# Reworking an antibody Fv against a Tsi6 domain-containing protein

The target is a Tsi6 domain-containing protein from Gammaproteobacteria.

Target sequence: MTATDRLSLLQYEHLGLDDVAAAEFKVALGELRKLALGDRYEHHAALHLGDIAEAENRQQLDQTKNWGIGFLQGLTCAQTLTEEQVRALRGVFQAAAKRSLARMPG

Starting antibody, heavy chain (HC) then light chain (LC): VH: QVQLKESGPGLVAPSQSLSITCTVSGFSLTSYIVHWVRQPPGKGLEWLGVIWKNGKTYYNSALMSRLSINRDNSKSQVFLKLNSLQTDDTAIYYCARSENLFRLHFAYWGQGTLVTVSA VL: DIQMTQSPASLSASVGETVTITCRASENIKYALAWYQHKQGKSPQLLVYNTEFLAEGVPSRFSGSGSGTQFSLKINSLQPEDFGSYYCQHDYSSPLTFGGGTKLEIK

In silico complex, binder last:
């Protein structure tokens, strides 16, 4: 187990997510790690992915999506990542939100 | 406004059980996460465990054989029970609230209640 | 379990001085670190979360920094109300653990 894999396993056990939400978070975290953004960006982006996975209803999902959009806009304004990196990260967030939405009733 | 308050027995004999109640106000136990933390005299803070908003619990592995956390959502109460008390269980016991799953830092704390385990 | 080691265990300083308290994690915890102030007779108060973000109401003379296994809390221009104990805590994994504390005393 790598340090990043160990983190996701320990956070899953600690988080109290149901099995489906935990599996979706693991997929999203794997997608994030493939971007190789470095520890600082990966850590903070992972917090947003966790918020999205934790959402229990449409209102909470919309709120957590908006927090993620704000984070991406901040990265864009600060020019701390390339446009391609921000676009890829946005895709990871959007995919996570889509999975979370599909899990919701109605 | 968010508040937490612990209520405990004060003095307890070794080998008996400790029961502490955390009464919360200003938020619903189904919407936030409550933790238990203790501080033995002259020592640092020790995390004991957590009850998640869906009622699932996780415990410090060093204590999990003796420790249980439960709640009564309708009374806004979280309960800590620690069995088979030893003198080194003497501590100030706190309940504290964290915001969500991935941000487990404690912005809100109770005042704490001292429990002394003595023969 | 992740062990958090704080240094120094105690520190004496005068009002107006700048002090730095350090915290070392036994494993890489990325940025998952918080700092608390704990005054005798009071409950702990959150100062910093996620290594560098100030909690609501915390004065800007407090700042946190670090990553991985090495972290610092810096207090600029100490005020009389800053004396007390300081603790770090990680939220990287279960169990959550605290550092041993640093007692900051008036000189």
């Amino acid at each position: 187990m790598t340090a990043t894999d160990r983190l996701s396993l320990l956070q899953y056990e600690h988080l109290g997510l149901d099995d489906v939400a935990a599996a979706e978070f693991k997929v999203a975290l794997g997608e994030l790690r493939k971007l190789a953004l470095g520890d600082r960006y990966e850590h903070h982006a992972a917090l947003h992915l966790g918020d999205i996975a934790e959402a229990e209803n449409r209102q909470q999902l919309d709120q957590t999506k908006n927090w993620g959009i704000g984070f991406l806009q901040g990265l864009t304004c600060a020019q701390t990542l390339t446009e391609e990196q921000v676009r890829a990260l946005r895709g990871v967030f959007q995919a996570a939100a889509k999975r979370s939405l599909a899990r919701m009733p109605g | 406004q968010v508040q937490l308050k612990e209520s405990g027995p004060g003095l307890v004999a070794p080998s008996q059980s400790l029961s502490i109640t955390c009464t919360v106000s200003g938020f619903s136990l189904t919407s936030y996460i409550v933790h238990w933390v203790r501080q033995p005299p002259g020592k640092g803070l020790e995390w004991l465990g957590v009850i998640w908003k869906n009622g699932k619990t996780y415990y410090n592995s060093a204590l999990m054989s003796r420790l249980s956390i439960n709640r009564d959502n309708s009374k806004s109460q979280v309960f800590l029970k620690l069995n088979s008390l030893q003198t080194d269980d003497t501590a100030i016991y706190y309940c504290a609230r964290s915001e969500n799953l991935f941000r487990l830092h404690f912005a809100y704390w109770g005042q704490g209640t001292l429990v002394t385990v003595s023969a | 379990d992740i062990q958090m080691t704080q240094s120094p265990a105690s520190l004496s300083a005068s009002v107006g001085e700048t002090v730095t308290i350090t915290c070392r994690a036994s494993e890489n915890i990325k940025y998952a670190l918080a700092w608390y102030q704990h005054k005798q007779g009071k409950s702990p108060q959150l100062l910093v979360y996620n290594t560098e973000f100030l909690a609501e109401g915390v004065p800007s003379r407090f700042s946190g920094s670090g990553s991985g296994t090495q972290f610092s809390l810096k207090i600029n221009s100490l005020q009389p109300e800053d004396f007390g104990s300081y603790y770090c805590q990680h939220d990287y994994s279960s169990p959550l653990t605290f550092g041993g504390g640093t007692k900051l005393e008036i000189k």

The structures here are computed, not measured, and so is every effect on binding, which was judged from how a structure prediction model scored the modelled interface.

## HC loops around target His14

The first variant carried one substitution, HC leucine 104 to glycine (numbering runs sequentially along each chain). It was inferior to the starting antibody by the score, so the starting antibody stayed the template. Leu104 sits in CDR-H3, where its side chain packed against target His14. Gly104 had no steady contact with the target, and LC Tyr31 also lost its packing on target Asp39. The likely reason is simple: glycine has no side chain with which to cover the histidine.

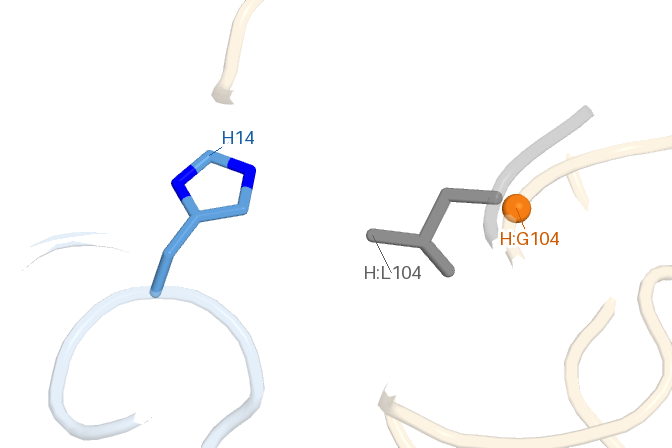
HC leucine 104 to glycine, with target His14 drawn; the old side chain is gray, the new one orange and the target's residues blue. In every panel, a dashed line is a polar contact in that particular model; the description keeps to bonds found in a majority of the models.

Next came HC tyrosine 58 to asparagine, in CDR-H2. Predicted binding was about the same, and the template did not change. Tyr58 had hydrogen-bonded to the backbone of target Glu13 and packed on His14. Asn58 gave up both contacts but formed a hydrogen bond to His14. Elsewhere, HC Asn100 gained a hydrogen bond to target Asp51, and LC Tyr92 packed on target Thr4. These gains may have offset the loss of the aromatic ring.

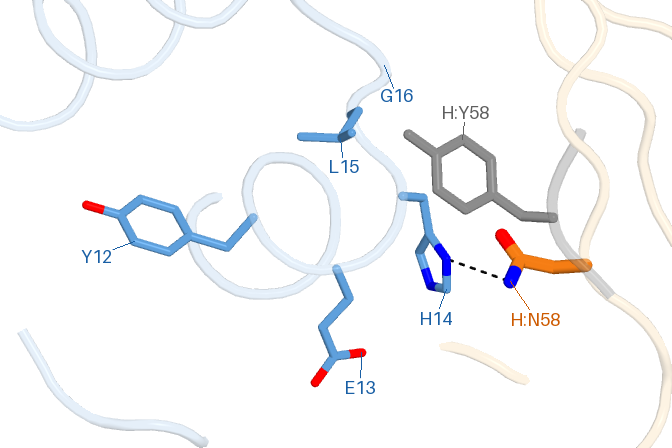
HC tyrosine 58 to asparagine, with target Tyr12, Glu13, His14, Leu15 and Gly16 drawn.

## CDR-H3 and the light-chain face

The third variant paired HC asparagine 100 to leucine with LC tyrosine 92 to lysine. By the score it was far inferior, and the template was kept. Asn100, in CDR-H3, had touched target Asp51 and Glu54 only lightly, while Tyr92, in CDR-L3, had packed on target Leu7. The model could not place the variant reliably, so its new contacts can't be read. Lysine is a poor replacement for an aromatic ring beside a leucine, and leucine offers nothing polar to two acids, but the pair can't be separated.

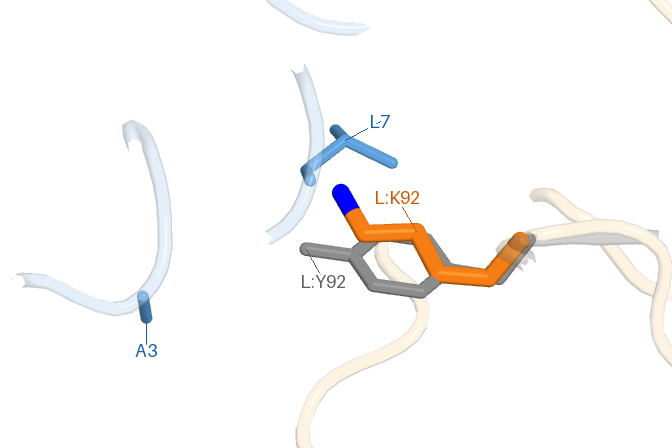
LC tyrosine 92 to lysine, laid onto the earlier design's pose, with target Ala3 and Leu7 drawn.

Two light-chain substitutions followed together: phenylalanine 53 to leucine in CDR-L2 and leucine 96 to phenylalanine in CDR-L3. Predicted binding was much weaker, and the template stood. Phe53 had packed on target His44, whereas Leu96 had made no steady contact with the target. Again the model gave no trustworthy placement. Losing the aromatic ring next to His44 may have hurt, but the change at 96 could equally be responsible.

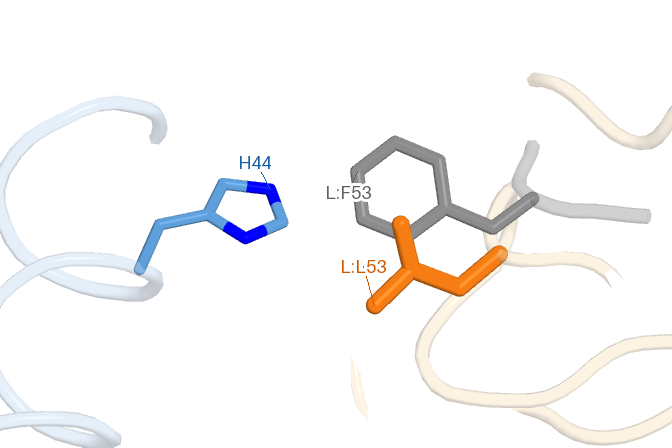
LC phenylalanine 53 to leucine, with target His44 drawn.

The fifth variant combined LC asparagine 50 to tyrosine with LC phenylalanine 53 to serine, both in CDR-L2. It too was far inferior by the score, leaving the template as it was. In the template, both residues packed on target His44. With the variant's pose uncertain, there were no dependable new contacts to compare. One substitution added bulk and the other removed an aromatic side chain; either could have upset this small area, and the result doesn't say which.

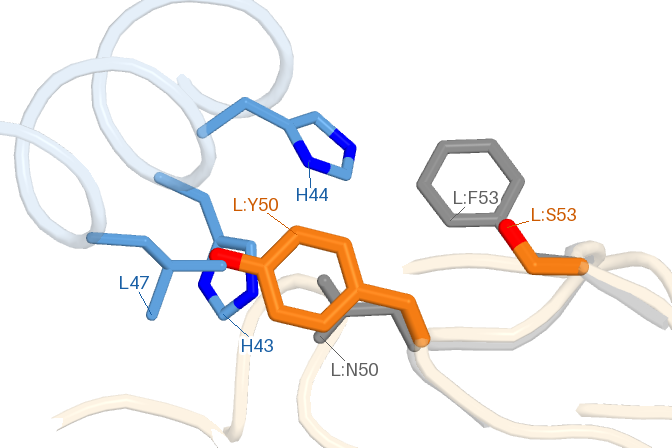
LC asparagine 50 to tyrosine and LC phenylalanine 53 to serine, laid onto the earlier design's pose, with target His43, His44 and Leu47 drawn.

## Around target Glu54, Arg40, Leu15 and Arg6

The sixth variant joined HC asparagine 100 to glycine with LC glutamate 52 to aspartate. It was superior by the score and became the new template. Asp52 kept the salt bridge that Glu52 had made with target Arg40, as its unchanged negative charge would allow. Gly100 still grazed target Glu54 but no longer touched Asp51, and HC Tyr58 lost its hydrogen bond to the backbone of Glu13. None of this accounts for the improvement, nor does it show which substitution mattered.

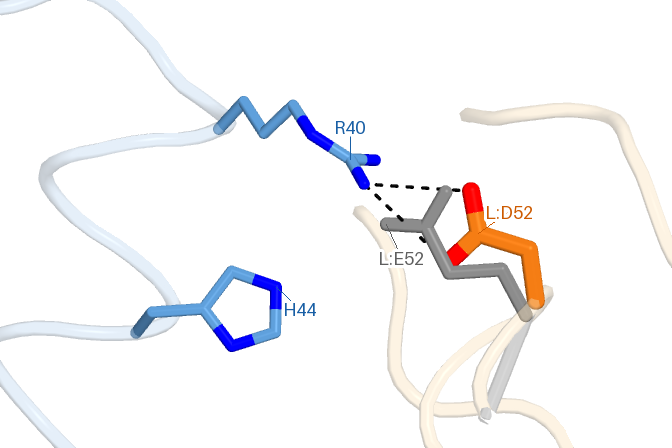
LC glutamate 52 to aspartate, with target Arg40 and His44 drawn.

On that template, HC lysine 56 was changed to arginine, in CDR-H2. Predicted binding was stronger, and the arginine was carried forward. Before and after, residue 56 made only a light contact with target Leu15, so the contact comparison does not explain the gain. The positive charge was retained, and arginine can form more hydrogen bonds than lysine, which may have helped near a loop with acidic residues.

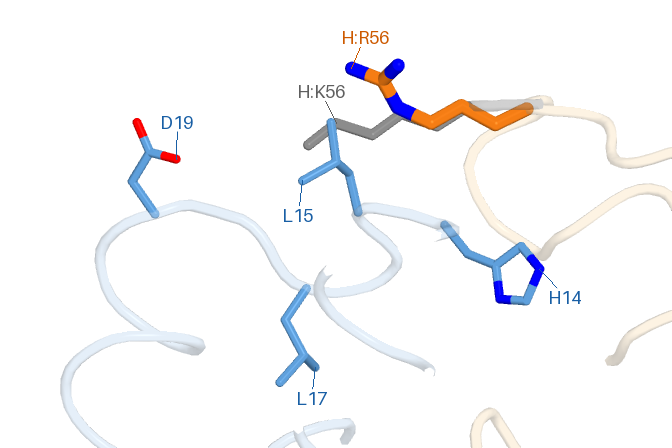
HC lysine 56 to arginine, with target His14, Leu15, Leu17 and Asp19 drawn.

LC alanine 32 to asparagine, in CDR-L1, was tried next. This variant was inferior by the score, so the template held. Ala32 had lightly touched target Arg6 and His43; Asn32 kept only the touch on His43. Across the interface, HC Lys53 lost its packing on target Glu54. A larger, polar side chain may have fitted less well here, though such slight contacts make that a tentative reading.

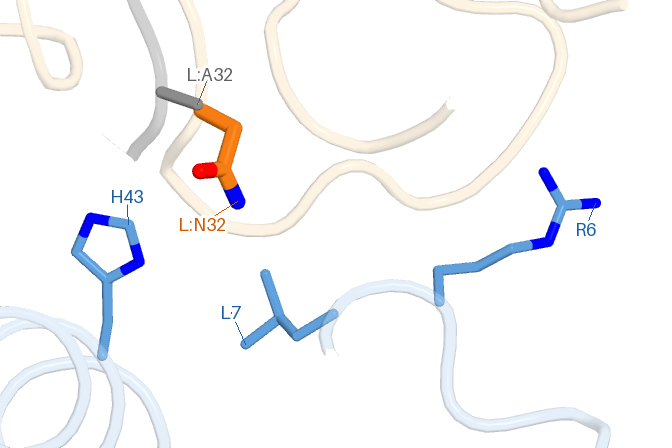
LC alanine 32 to asparagine, with target Arg6, Leu7 and His43 drawn.

## The target loop at Leu15 to Asp18

The ninth variant had two heavy-chain substitutions, tryptophan 52 to phenylalanine in CDR-H2 and leucine 101 to serine in CDR-H3. Predicted binding was stronger, and both changes entered the template. Trp52 had packed on target His14; Phe52 packed on Leu15 and Gly16 instead. Leu101 had packed on Gly16, Leu17 and Glu54, with its backbone hydrogen-bonded to Glu54. Ser101 kept that backbone bond and added a side-chain hydrogen bond to the same glutamate. HC Asn54 also gained a hydrogen bond to target Asp18, and HC Phe102 packed on Leu17. A small polar residue plausibly suits the acidic Glu54 better than leucine, but the two substitutions were never scored apart.

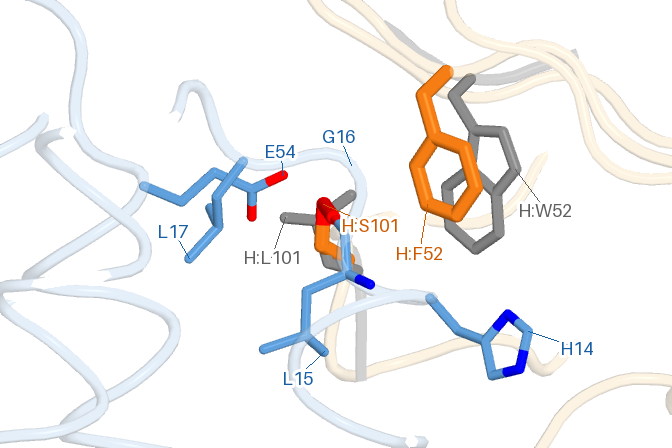
HC leucine 101 to serine and HC tryptophan 52 to phenylalanine, with target His14, Leu15, Gly16, Leu17 and Glu54 drawn.

## CDR-L1, CDR-H1 and CDR-H2

LC tyrosine 31 to threonine altered CDR-L1. The result was far inferior by the score, and the template was retained. Tyr31 had packed on target Asp39, Arg40 and His43. Thr31 only brushed Arg40, His43 and His44, and LC Asn50 lost its packing on His44, although LC Lys30 began packing on His43. Threonine is probably too small to replace the broad aromatic surface of tyrosine.

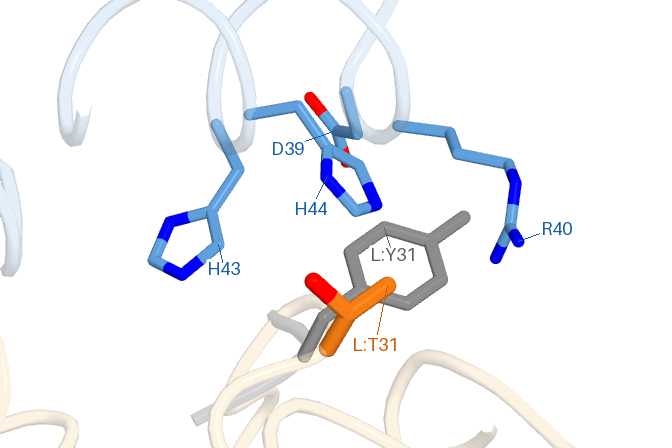
LC tyrosine 31 to threonine, with target Asp39, Arg40, His43 and His44 drawn.

HC isoleucine 33 to valine, in CDR-H1, left predicted binding essentially unchanged, and the template stayed in place. Ile33 had only a slight contact with target Glu54, and Val33 had no steady one. LC Tyr92 gained a backbone-to-backbone hydrogen bond with target Leu9. Since the two side chains are both aliphatic and close in size, a neutral result is unsurprising.

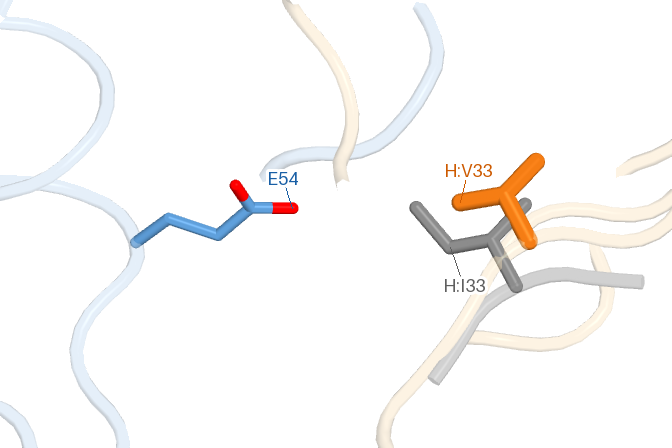
HC isoleucine 33 to valine, with target Glu54 drawn.

Position 52 of the heavy chain was then revisited with phenylalanine 52 to isoleucine. Predicted binding was weaker, so Phe52 remained in the template. Phe52 had packed on target Leu15 and Gly16, while Ile52 packed on His14. Three neighbors in CDR-H2 also lost contacts: Lys53 its packing on Glu54, Asn54 its hydrogen bond to Asp18, and Arg56 a hydrogen bond to the backbone of Leu17. The flat aromatic ring seems to suit this loop better than a branched aliphatic side chain.

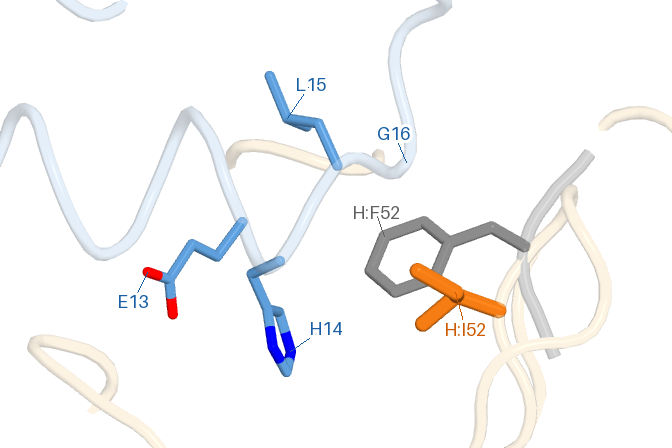
HC phenylalanine 52 to isoleucine, with target Glu13, His14, Leu15 and Gly16 drawn.

HC threonine 30 to isoleucine, in CDR-H1, scored level with the template, which was not replaced. Both residues made only a faint contact with target Glu56. HC Leu104 gained packing on target Leu10, and the backbone of LC Tyr92 gained a hydrogen bond to Ser8, yet neither moved the overall prediction. Position 30 appears to lie too far out to matter much.

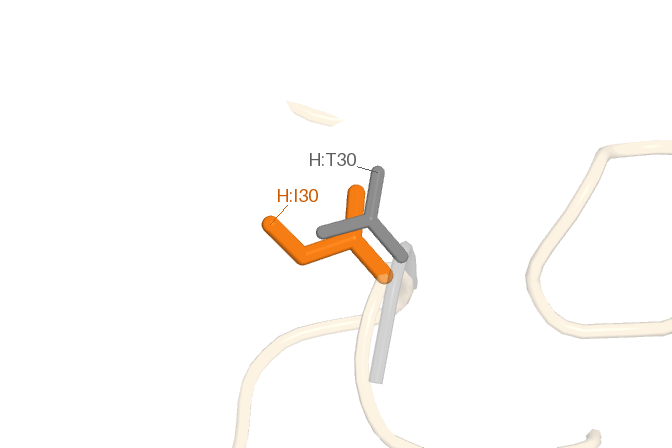
HC threonine 30 to isoleucine, with no target residue close enough to be drawn.

## The CDR-H3 tip at target Glu54

HC glycine 100 to isoleucine was tested alone. Predicted binding was much weaker, and the template kept Gly100. The glycine had lightly touched target Glu54; Ile100 touched Glu54 and Trp67, also lightly. HC Tyr58 gained packing on Glu13, but HC Asn54 lost its hydrogen bond to Asp18. Bulky, nonpolar isoleucine probably fits poorly beside the acidic glutamate.

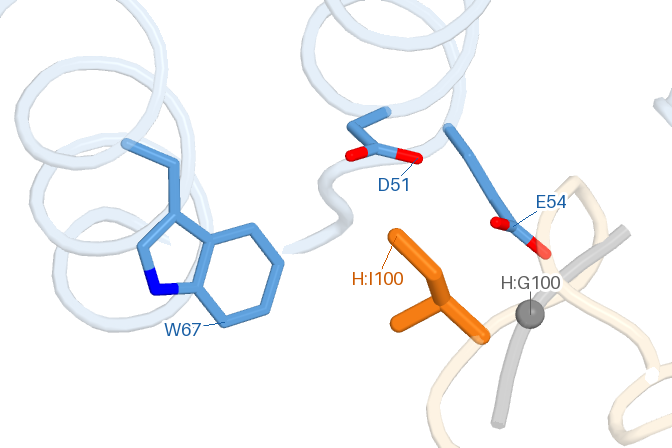
HC glycine 100 to isoleucine, with target Asp51, Glu54 and Trp67 drawn.

HC serine 101 to proline was combined with LC serine 94 to glycine, in CDR-L3. The pair was inferior by the score, and the template was unchanged. Ser101 had bonded to target Glu54 through both its backbone and its side chain. Pro101 lost both bonds, packing on Leu17 and Glu54 while its backbone bonded to Gln11. LC Gly94 lightly touched Leu10, where Ser94 had made no steady contact, and HC Asn54 again lost its bond to Asp18. Proline's side chain cannot hydrogen-bond, which may explain part of the drop, though the light-chain change can't be excluded.

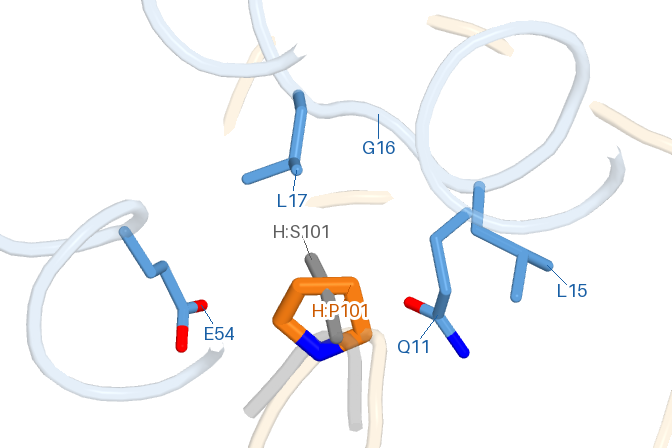
HC serine 101 to proline, with target Gln11, Leu15, Gly16, Leu17 and Glu54 drawn.

The best design overall was therefore the template from the ninth variant. It carried HC Phe52, Arg56, Gly100 and Ser101 plus LC Asp52, and its predicted binding was far stronger than the starting antibody's.

Final design: VH: QVQLKESGPGLVAPSQSLSITCTVSGFSLTSYIVHWVRQPPGKGLEWLGVIFKNGRTYYNSALMSRLSINRDNSKSQVFLKLNSLQTDDTAIYYCARSEGSFRLHFAYWGQGTLVTVSA VL: DIQMTQSPASLSASVGETVTITCRASENIKYALAWYQHKQGKSPQLLVYNTDFLAEGVPSRFSGSGSGTQFSLKINSLQPEDFGSYYCQHDYSSPLTFGGGTKLEIK

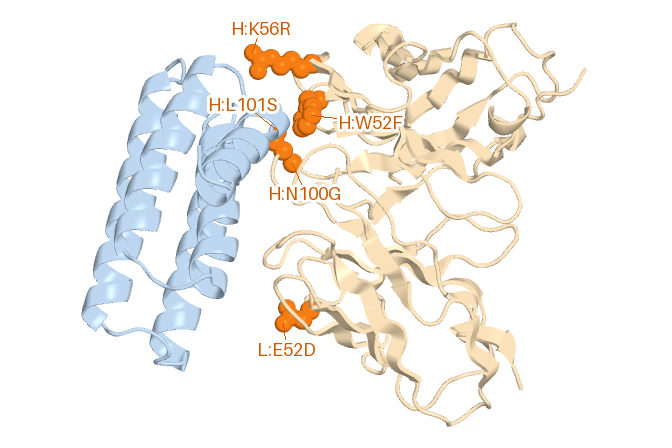
The whole final complex, with the target in pale blue, the binder in pale orange and the side chains that differ from the start as orange spheres.

## What this target wants from a binder

The predictions favor an aromatic residue at HC 52, against target Leu15 and Gly16: phenylalanine was preferred to isoleucine in a direct comparison, while its advantage over tryptophan came alongside another change. Nearby, they favor arginine over lysine at HC 56, which in the final model bonded to the backbone of Leu17 and formed a salt bridge with Asp19.

At the CDR-H3 tip, the predictions favor glycine at HC 100 and argue against bulky aliphatic residues; isoleucine alone was costly, and leucine failed as part of a pair. Serine at HC 101 suits Glu54 in the model, although both tests there included a second substitution. Leucine at HC 104 is worth keeping over glycine.

On the light chain, Tyr31 is the clearest anchor, and its broad ring should not be traded for a small side chain. An acid at LC 52 pairs with Arg40, with aspartate and glutamate both able to do so. Keeping Asn50, Phe53 and Tyr92 is the cautious choice, since every variant that changed them fared badly, but always with another substitution present. Alanine was preferred to asparagine at LC 32. HC positions 30, 33 and 58 tolerated the single changes tried, so they are less promising places to look for large predicted gains.